Scientist: The target is myosin regulatory light chain 2 from Caenorhabditis elegans.

Target sequence: MSKAAKKKSSKKRSGSEAAQFDQKTIQEFKEAFGIMDQNKDGIIDKSDLKDLYASMGQIAPDSQIDAMIKEASGPINFTVFLTLFGERLTGTDPEATIVGAFAMFDKKDCGKIKEDDLIKILQNKRGEPLDEDEVKAMYKGKPPIEGGEVDYKAFAHLITTGAQDELASA

Starting binder sequence: SSELLYEKFKTKASIQMLSIPLDRIIDEMKEKGVSMDKLIEYLKVNKLYRKYKRRLEEVIELIKESQ

Computed backbone of the complex, before any changes:
């Protein structure tokens, strides 16, 4: 019974995710791969991955990049790139992502943004802007705003609490 | 109904904030000459999109409108 199955080697489910991408998506990854492969050798290396993350506004530590390369079981080729790209580029939960987005407006890194800036962000026409009734509903909920300044970590927690099912299952 | 409106505020505010990092990616890809159709397909393979599919589809529509 403990004669374990030979599960070690040849079978990996992750490979099938790359095979499931449609032809249009594969073409787009090929083009992104070409941008990332600055050396034009057809193999993605550590520098290429760091450049890709930087181009998306993220900085990945060397240890994270090294781990991705190790998981690839060898030099990263295009198929392995599709698999790693699809698994690794999101990593952040919604609350932390929203805190990071607010932090882009916190030039003093003080944990606060101006109330006026919050309203401008929430009603920005790019996206789905809040209407006036929704803004009124925000204020009725006693948001974490004091003296015209928003504690945006508390605000991020407020708007993601209880909304997880809609944010996740949407 | 006021409970529904408050939950709508929370959901829309969250979605609005989640779009900001994607807006930066969109702007950088435009600078590099990447097709917006190709950027849409890239977003669909992003793990964040899979987790928040319905809310992020509004961002995709905004990308299309920006063309």
């Amino acid at each position: 019974m403990s004669k374990a199955a030979k599960k070690k080697s040849s079978k990996k489910r992750s490979g099938s995710e790359a095979a499931q991408f449609d032809q249009k998506t594969i073409q787009e990854f090929k083009e992104a791969f070409g941008i990332m492969d600055q050396n034009k050798d057809g193999i993605i290396d550590k520098s290429d991955l760091k450049d890709l993350y930087a181009s998306m506004g993220q900085i990945a530590p060397d240890s994270q990049i090294d781990a991705m390369i190790k998981e690839a079981s060898g030099p990263i080729n295009f198929t392995v790139f599709l698999t790693l790209f699809g698994e690794r580029l999101t990593g952040t939960d919604p609350e932390a992502t929203i805190v990071g987005a607010f932090a882009m407006f916190d030039k003093k890194d003080c944990g606060k943004i101006k109330e006026d800036d919050l309203i401008k962000i929430l009603q920005n026409k790019r996206g789905e802007p809040l209407d006036e009734d929704e803004v009124k509903a925000m204020y009725k909920g006693k948001p974490p705003i004091e003296g015209g300044e928003v504690d945006y970590k508390a605000f991020a927690h407020l708007i993601t609490t209880g909304a997880q099912d809609e944010l996740a299952s949407a | 109904s006021s409970e529904l409106l408050y939950e709508k505020f929370k959901t829309k505010a969250s979605i609005q904030m989640l779009s900001i990092p994607l807006d930066r990616i969109i702007d950088e890809m435009k600078e590099k000459g990447v097709s917006m159709d190709k950027l849409i397909e890239y977003l669909k393979v992003n793990k964040l999109y899979r987790k928040y599919k319905r809310r992020l589809e509004e961002v995709i529509e905004l990308i299309k409108e920006s063309q």

Colleague: Every structure and every effect on binding discussed here is computed, not measured.

Scientist: What comes of the first round, with phenylalanine in place of Leu18 and leucine in place of Ser19 in the binder's first helix?

Colleague: Predicted affinity increases slightly, and this becomes the parent sequence. The pose shifts, with Phe18 keeping target Pro94 and Thr97 while trading Ile98 for Leu89. Leu19 rests against target Arg126, where serine had no steady partner. Either substitution could be responsible.

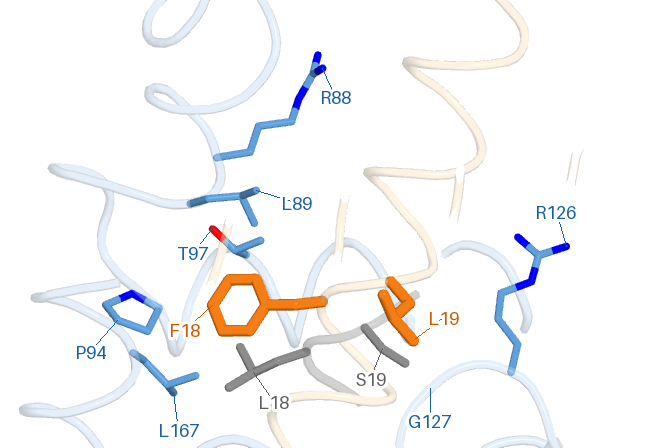
Phenylalanine in place of Leu18 and leucine in place of Ser19, old side chains gray and new orange, with target Leu89, Pro94, Thr97 and Arg126 in blue. Here and below, any dashes link polar atoms that lie close in one sampled model; the text goes by what most predictions agree on, which may be fewer bonds.

Scientist: And valine in place of Lys12, in the same helix?

Colleague: Computed binding goes down sharply, so lysine stays. It lies along target Glu128, Leu130 and Glu134, hydrogen-bonds to the Pro129 backbone and forms a salt bridge with Glu134. The valine variant cannot be placed reliably, so I can only infer that a short, branched side chain fails to span this site.

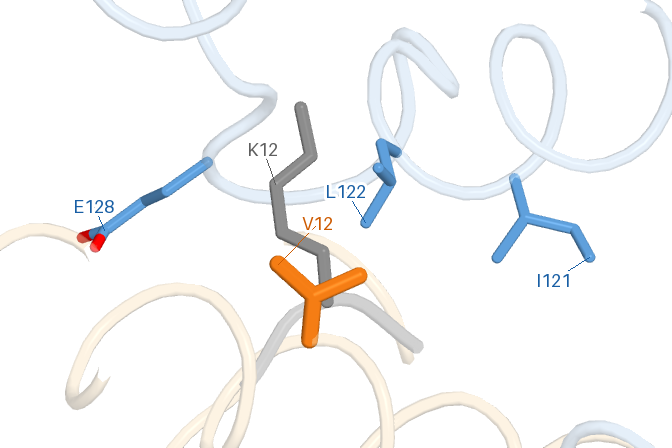
Valine in place of Lys12, with the old binder overlaid on the new pose, near target Ile121, Leu122 and Glu128.

Scientist: What about leucine in place of each of Phe18 and the second helix's Lys51 and Val59?

Colleague: The predicted effect is slightly negative, and none is kept. In a shifted pose, Leu51 finds target Glu28, Phe29 and Ala32, where lysine had no stable contact. However, position 18 loses target Leu89 and Pro94, and position 59 loses Phe85, which may outweigh the gain.

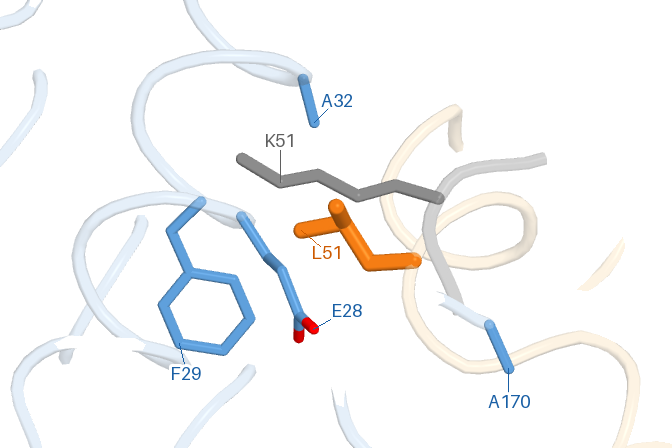
Leucine in place of Lys51, with the old binder overlaid on the new pose, beside target Glu28, Phe29 and Ala32.

Scientist: How does proline in place of Val34 fare, in the loop between the helices?

Colleague: Predicted binding is greatly improved, giving a new parent sequence. Valine had no lasting contact, whereas proline nestles among target Tyr53, Ala60, Gln64 and Met68. The pose shifts, and binder Met29 also reaches target Tyr53. Proline's ring may both fit this patch and stiffen the loop in a useful shape.

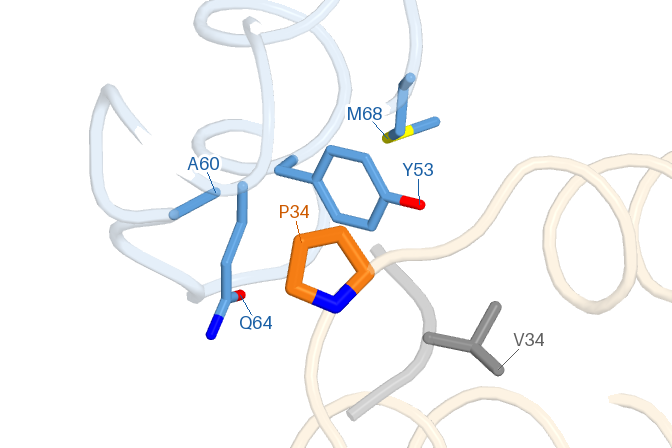
Proline in place of Val34, with the old binder overlaid on the new pose, among target Tyr53, Ala60, Gln64 and Met68.

Scientist: Suppose we put histidine in place of Lys8, leucine in place of Lys10 and, in the second helix, serine in place of Met36?

Colleague: Predicted affinity decreases slightly, so the parent sequence stands. His8 makes a hydrogen bond to target Glu134 where there was a salt bridge, and Leu10 loses the bond to the target's Thr161 backbone. Ser36 hydrogen-bonds to target Glu71 but gives up methionine's packing against Met68 and Phe85. Any of these losses could contribute.

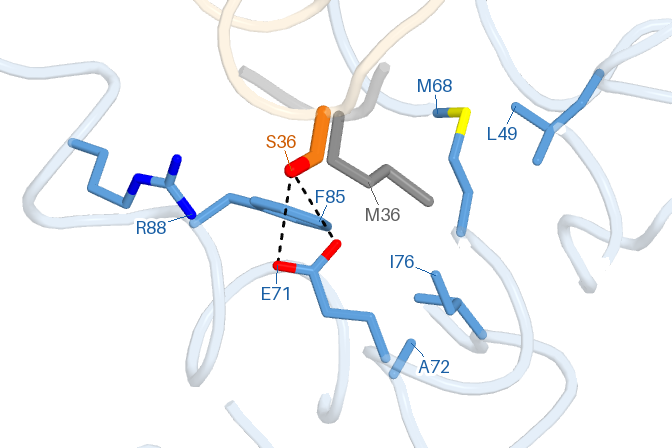
Serine in place of binder Met36, with target Met68, Glu71 and Phe85.

Scientist: What does glutamate in place of Leu5 do, near the start of the first helix?

Colleague: Predicted binding is essentially unchanged, and leucine is retained. It touches target Asp133 and Ala137, while glutamate only grazes Ala137, suggesting that this packing matters little.

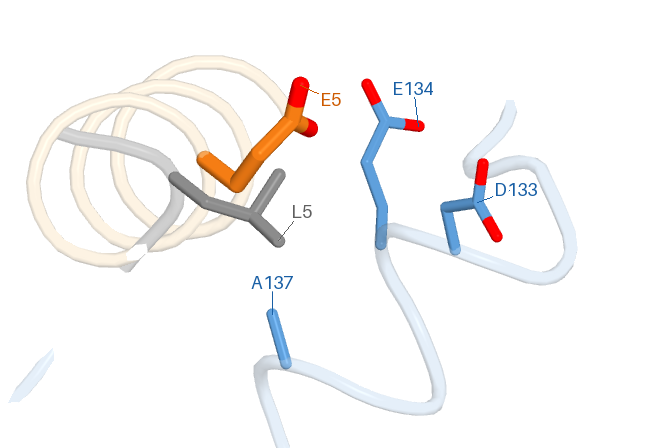
Glutamate in place of Leu5, near target Asp133, Glu134 and Ala137.

Scientist: And a round with tyrosine in place of Leu5, isoleucine in place of Met17 and leucine in place of Phe18?

Colleague: The predicted effect is neutral, and none carries forward. Tyr5 trades target Ala137 for Glu134. Ile17 keeps target Ile98 and Phe102 but exchanges Ala101 and Ile121 for Leu122, so it remains in nonpolar surroundings. Leu18 holds target Thr97 while losing Pro94 and Ile98.

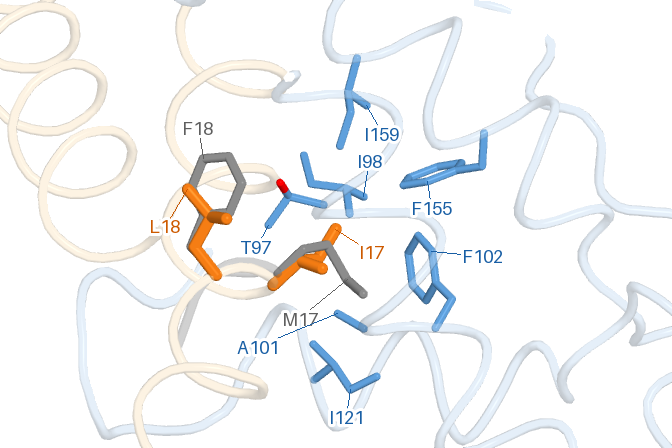
Isoleucine in place of Met17 and leucine in place of Phe18, with target Thr97, Ile98, Ala101 and Phe102.

Scientist: What happens with glutamine in place of Met29 and glutamate in place of Leu62, one in each helix?

Colleague: Computed binding holds about level, leaving the parent sequence as it is. Gln29 swaps methionine's packing against target Tyr53 and Met56 for contact and a backbone hydrogen bond with Gln58, perhaps an even trade. Neither residue at position 62 steadily engages the target.

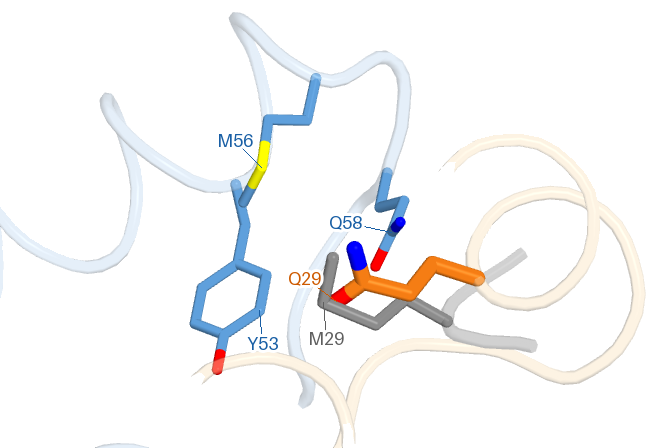
Glutamine in place of Met29, beside target Tyr53, Met56 and Gln58.

Scientist: How about methionine in place of Ala13 in the first helix, with leucine in place of Arg55 in the second?

Colleague: Predicted affinity hardly moves, and neither is adopted. Alanine touches only target Ile159, while methionine also reaches Leu122, Leu130, Met138 and Phe155. Position 55, previously unengaged, meets target Ala163, Glu166 and Leu167. Binder Leu5 and Tyr6 lose target Ala137, however, so the added packing may be offset elsewhere.

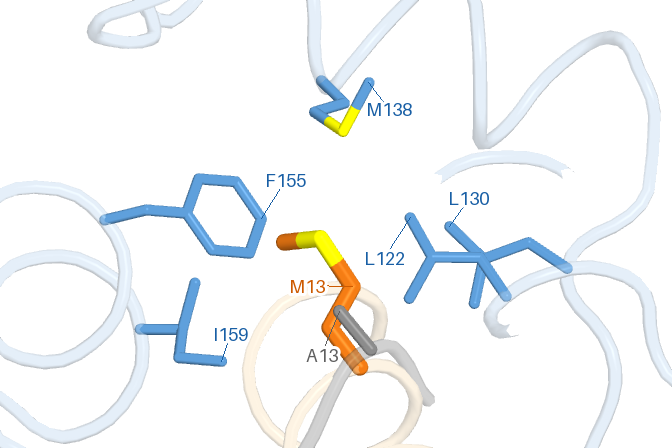
Methionine in place of Ala13, among target Leu122, Leu130, Met138, Phe155 and Ile159.

Scientist: What follows from glutamate in place of Leu5 together with isoleucine in place of Pro34?

Colleague: The predicted effect is strongly negative, and both are discarded. The pose shifts, with Ile34 lying against target Ile26, Phe29 and Lys30 instead of proline's patch around Tyr53. Glu5 sits near the like charges of target Asp131 and Glu134. Since that glutamate alone is neutral, losing proline is the likelier cause.

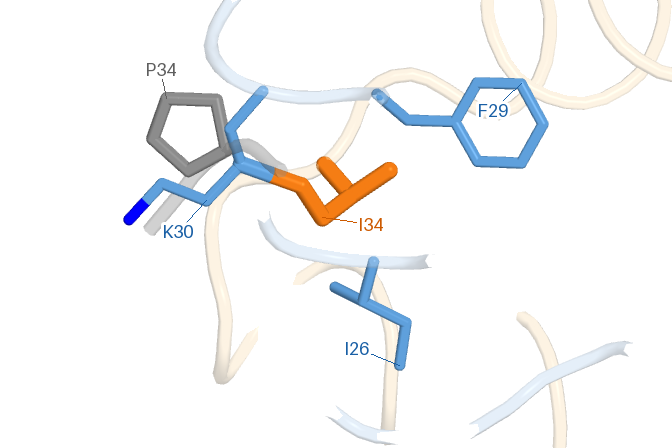
Isoleucine in place of Pro34, with the old binder overlaid on the new pose, near target Ile26, Phe29 and Lys30.

Scientist: And tyrosine in place of Glu7 with valine in place of Ser14, both in the first helix?

Colleague: Predicted binding is about the same, so the parent sequence remains. Tyr7 leans on target Ala163 and Glu166, where glutamate only brushed the surface. Val14 replaces serine's hydrogen bond to the target's Ile159 backbone with nonpolar contact to Ile98 and Ile159, which may compensate.

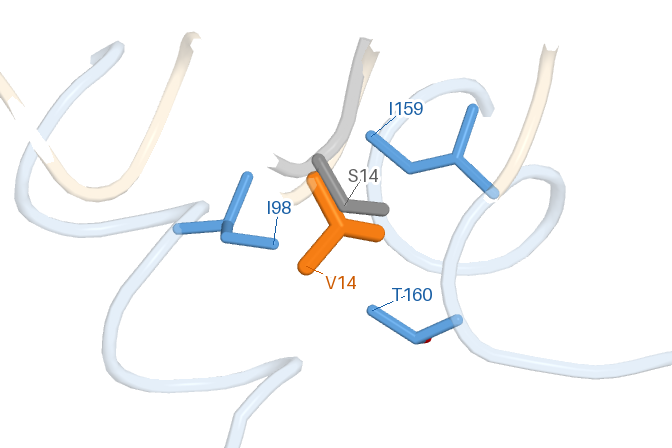
Valine in place of Ser14, with target Ile98, Ile159 and Thr160.

Scientist: Further along that helix, what of histidine in place of Leu19 and lysine in place of Arg24?

Colleague: There is no appreciable change in computed binding, and neither is kept. His19 preserves the contact with target Arg126 and adds Gly127, while Lys24 meets target Met104 as arginine does. The similar contacts fit the similar outcome.

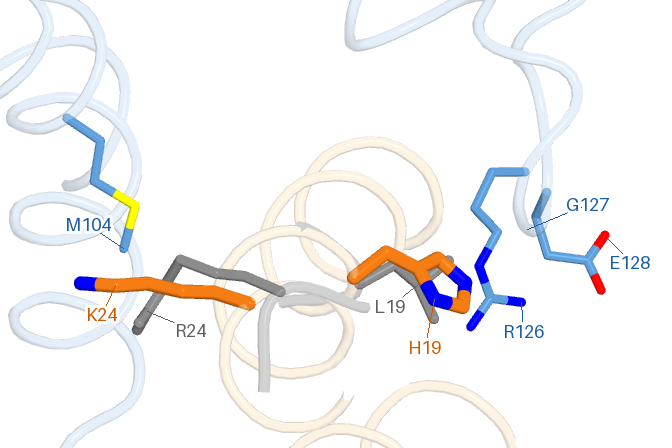
Histidine in place of Leu19 and lysine in place of Arg24, near target Met104, Arg126 and Gly127.

Scientist: How does a round go with asparagine in place of Phe18 and, in the second helix, tryptophan in place of Met36 and methionine in place of Tyr42?

Colleague: Computed binding goes up slightly, and all three enter the parent sequence. Trp36 keeps target Met68, Glu71 and Phe85, adds Leu49, Ala72, Ile76 and the target's own Met36, and hydrogen-bonds to the Met68 backbone. Asn18 gives up most of phenylalanine's packing, and Met42 touches target Met56 as tyrosine did. The large indole filling a hydrophobic pocket is a plausible explanation, though no variant isolates it.

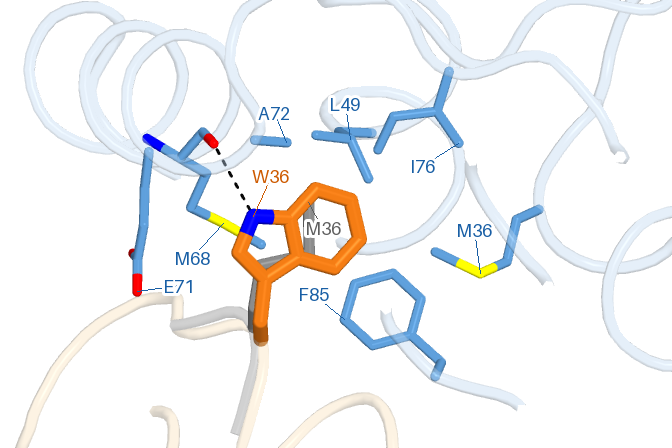
Tryptophan in place of binder Met36, among target Met36, Leu49, Met68, Ile76 and Phe85.

Scientist: What about phenylalanine in place of Tyr52, also in the second helix?

Colleague: Predicted binding is greatly reduced, so tyrosine stays. The ring moves from target Leu167 to Ala163, and binder Lys10 and Ser14 lose their hydrogen bonds to the target backbone at Thr161 and Ile159. Tyrosine's hydroxyl has no evident bonding partner on the target, so the contacts leave the size of the drop poorly explained.

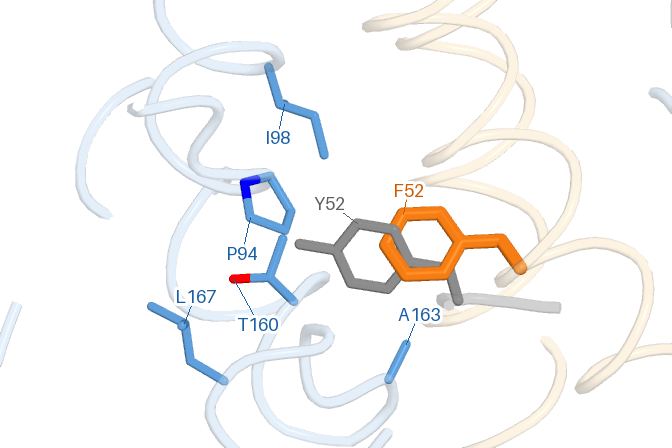
Phenylalanine in place of Tyr52, near target Thr160, Ala163 and Leu167.

Scientist: And glutamate in place of Asp23, asparagine in place of Pro34 and phenylalanine in place of Leu39, spanning both helices and the loop?

Colleague: Predicted affinity decreases, and the set is dropped. Glu23 maintains the salt bridge to target Arg126, and Phe39 adds target Leu49, Met68 and Phe85 to leucine's contacts. Asn34 hydrogen-bonds to target Gln64 but loses Tyr53, Ala60 and Ile65. A cost for removing proline would agree with earlier rounds, though the other substitutions may contribute.

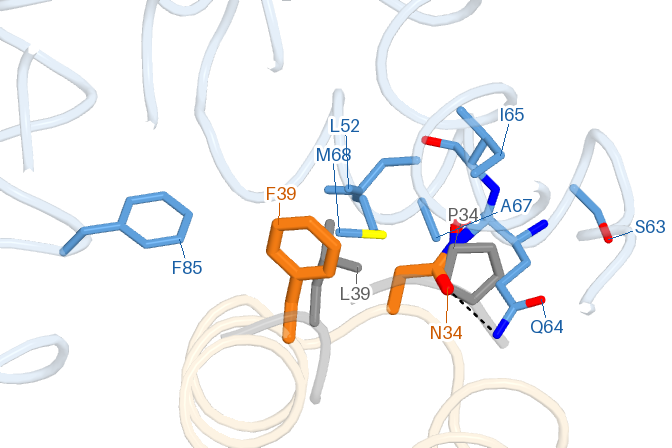
Asparagine in place of Pro34 and phenylalanine in place of Leu39, with target Leu52, Gln64, Met68 and Phe85.

Scientist: What does methionine in place of Lys12 do?

Colleague: Predicted binding is practically unchanged, and lysine is retained. Methionine still lies along target Glu128, Leu130 and Glu134, without the salt bridge or the hydrogen bond to Pro129. Set beside the valine result, this suggests that a long, flexible side chain matters more here than charge.

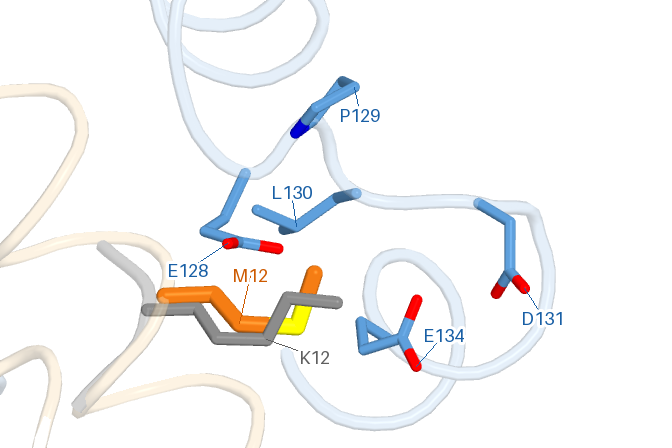
Methionine in place of Lys12, beside target Glu128, Pro129, Leu130 and Glu134.

Scientist: Which design comes out best overall?

Colleague: The one carrying Asn18, Leu19, Pro34, Trp36 and Met42. Its predicted binding is far better than the starting binder's, and its interface is modelled with confidence.

Its sequence is: SSELLYEKFKTKASIQMNLIPLDRIIDEMKEKGPSWDKLIEMLKVNKLYRKYKRRLEEVIELIKESQ

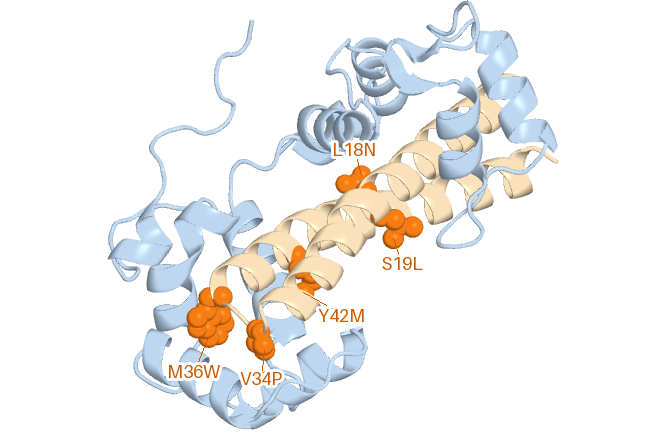
The whole final complex, with the target pale blue, the binder pale orange and side chains that differ from the start as orange spheres.

Scientist: So what does this target want from a binder?

Colleague: The predictions favor engaging it with both helices and the loop. In the first helix, nonpolar Phe9, Met17 and Ile20 cover hydrophobic target residues, while Gln16 hydrogen-bonds to the target backbone, though none is varied alone. Position 12 appears to need a long side chain such as lysine or methionine. Proline at 34, against target Tyr53, brings the clearest predicted gain. In the second helix, the models favor tyrosine at 52 and, more tentatively, a large hydrophobic residue at 36.

They argue against valine at 12, phenylalanine at 52 and replacing Pro34. Positions 5 and 18 seem more tolerant, and extra contacts alone do not guarantee higher predicted affinity.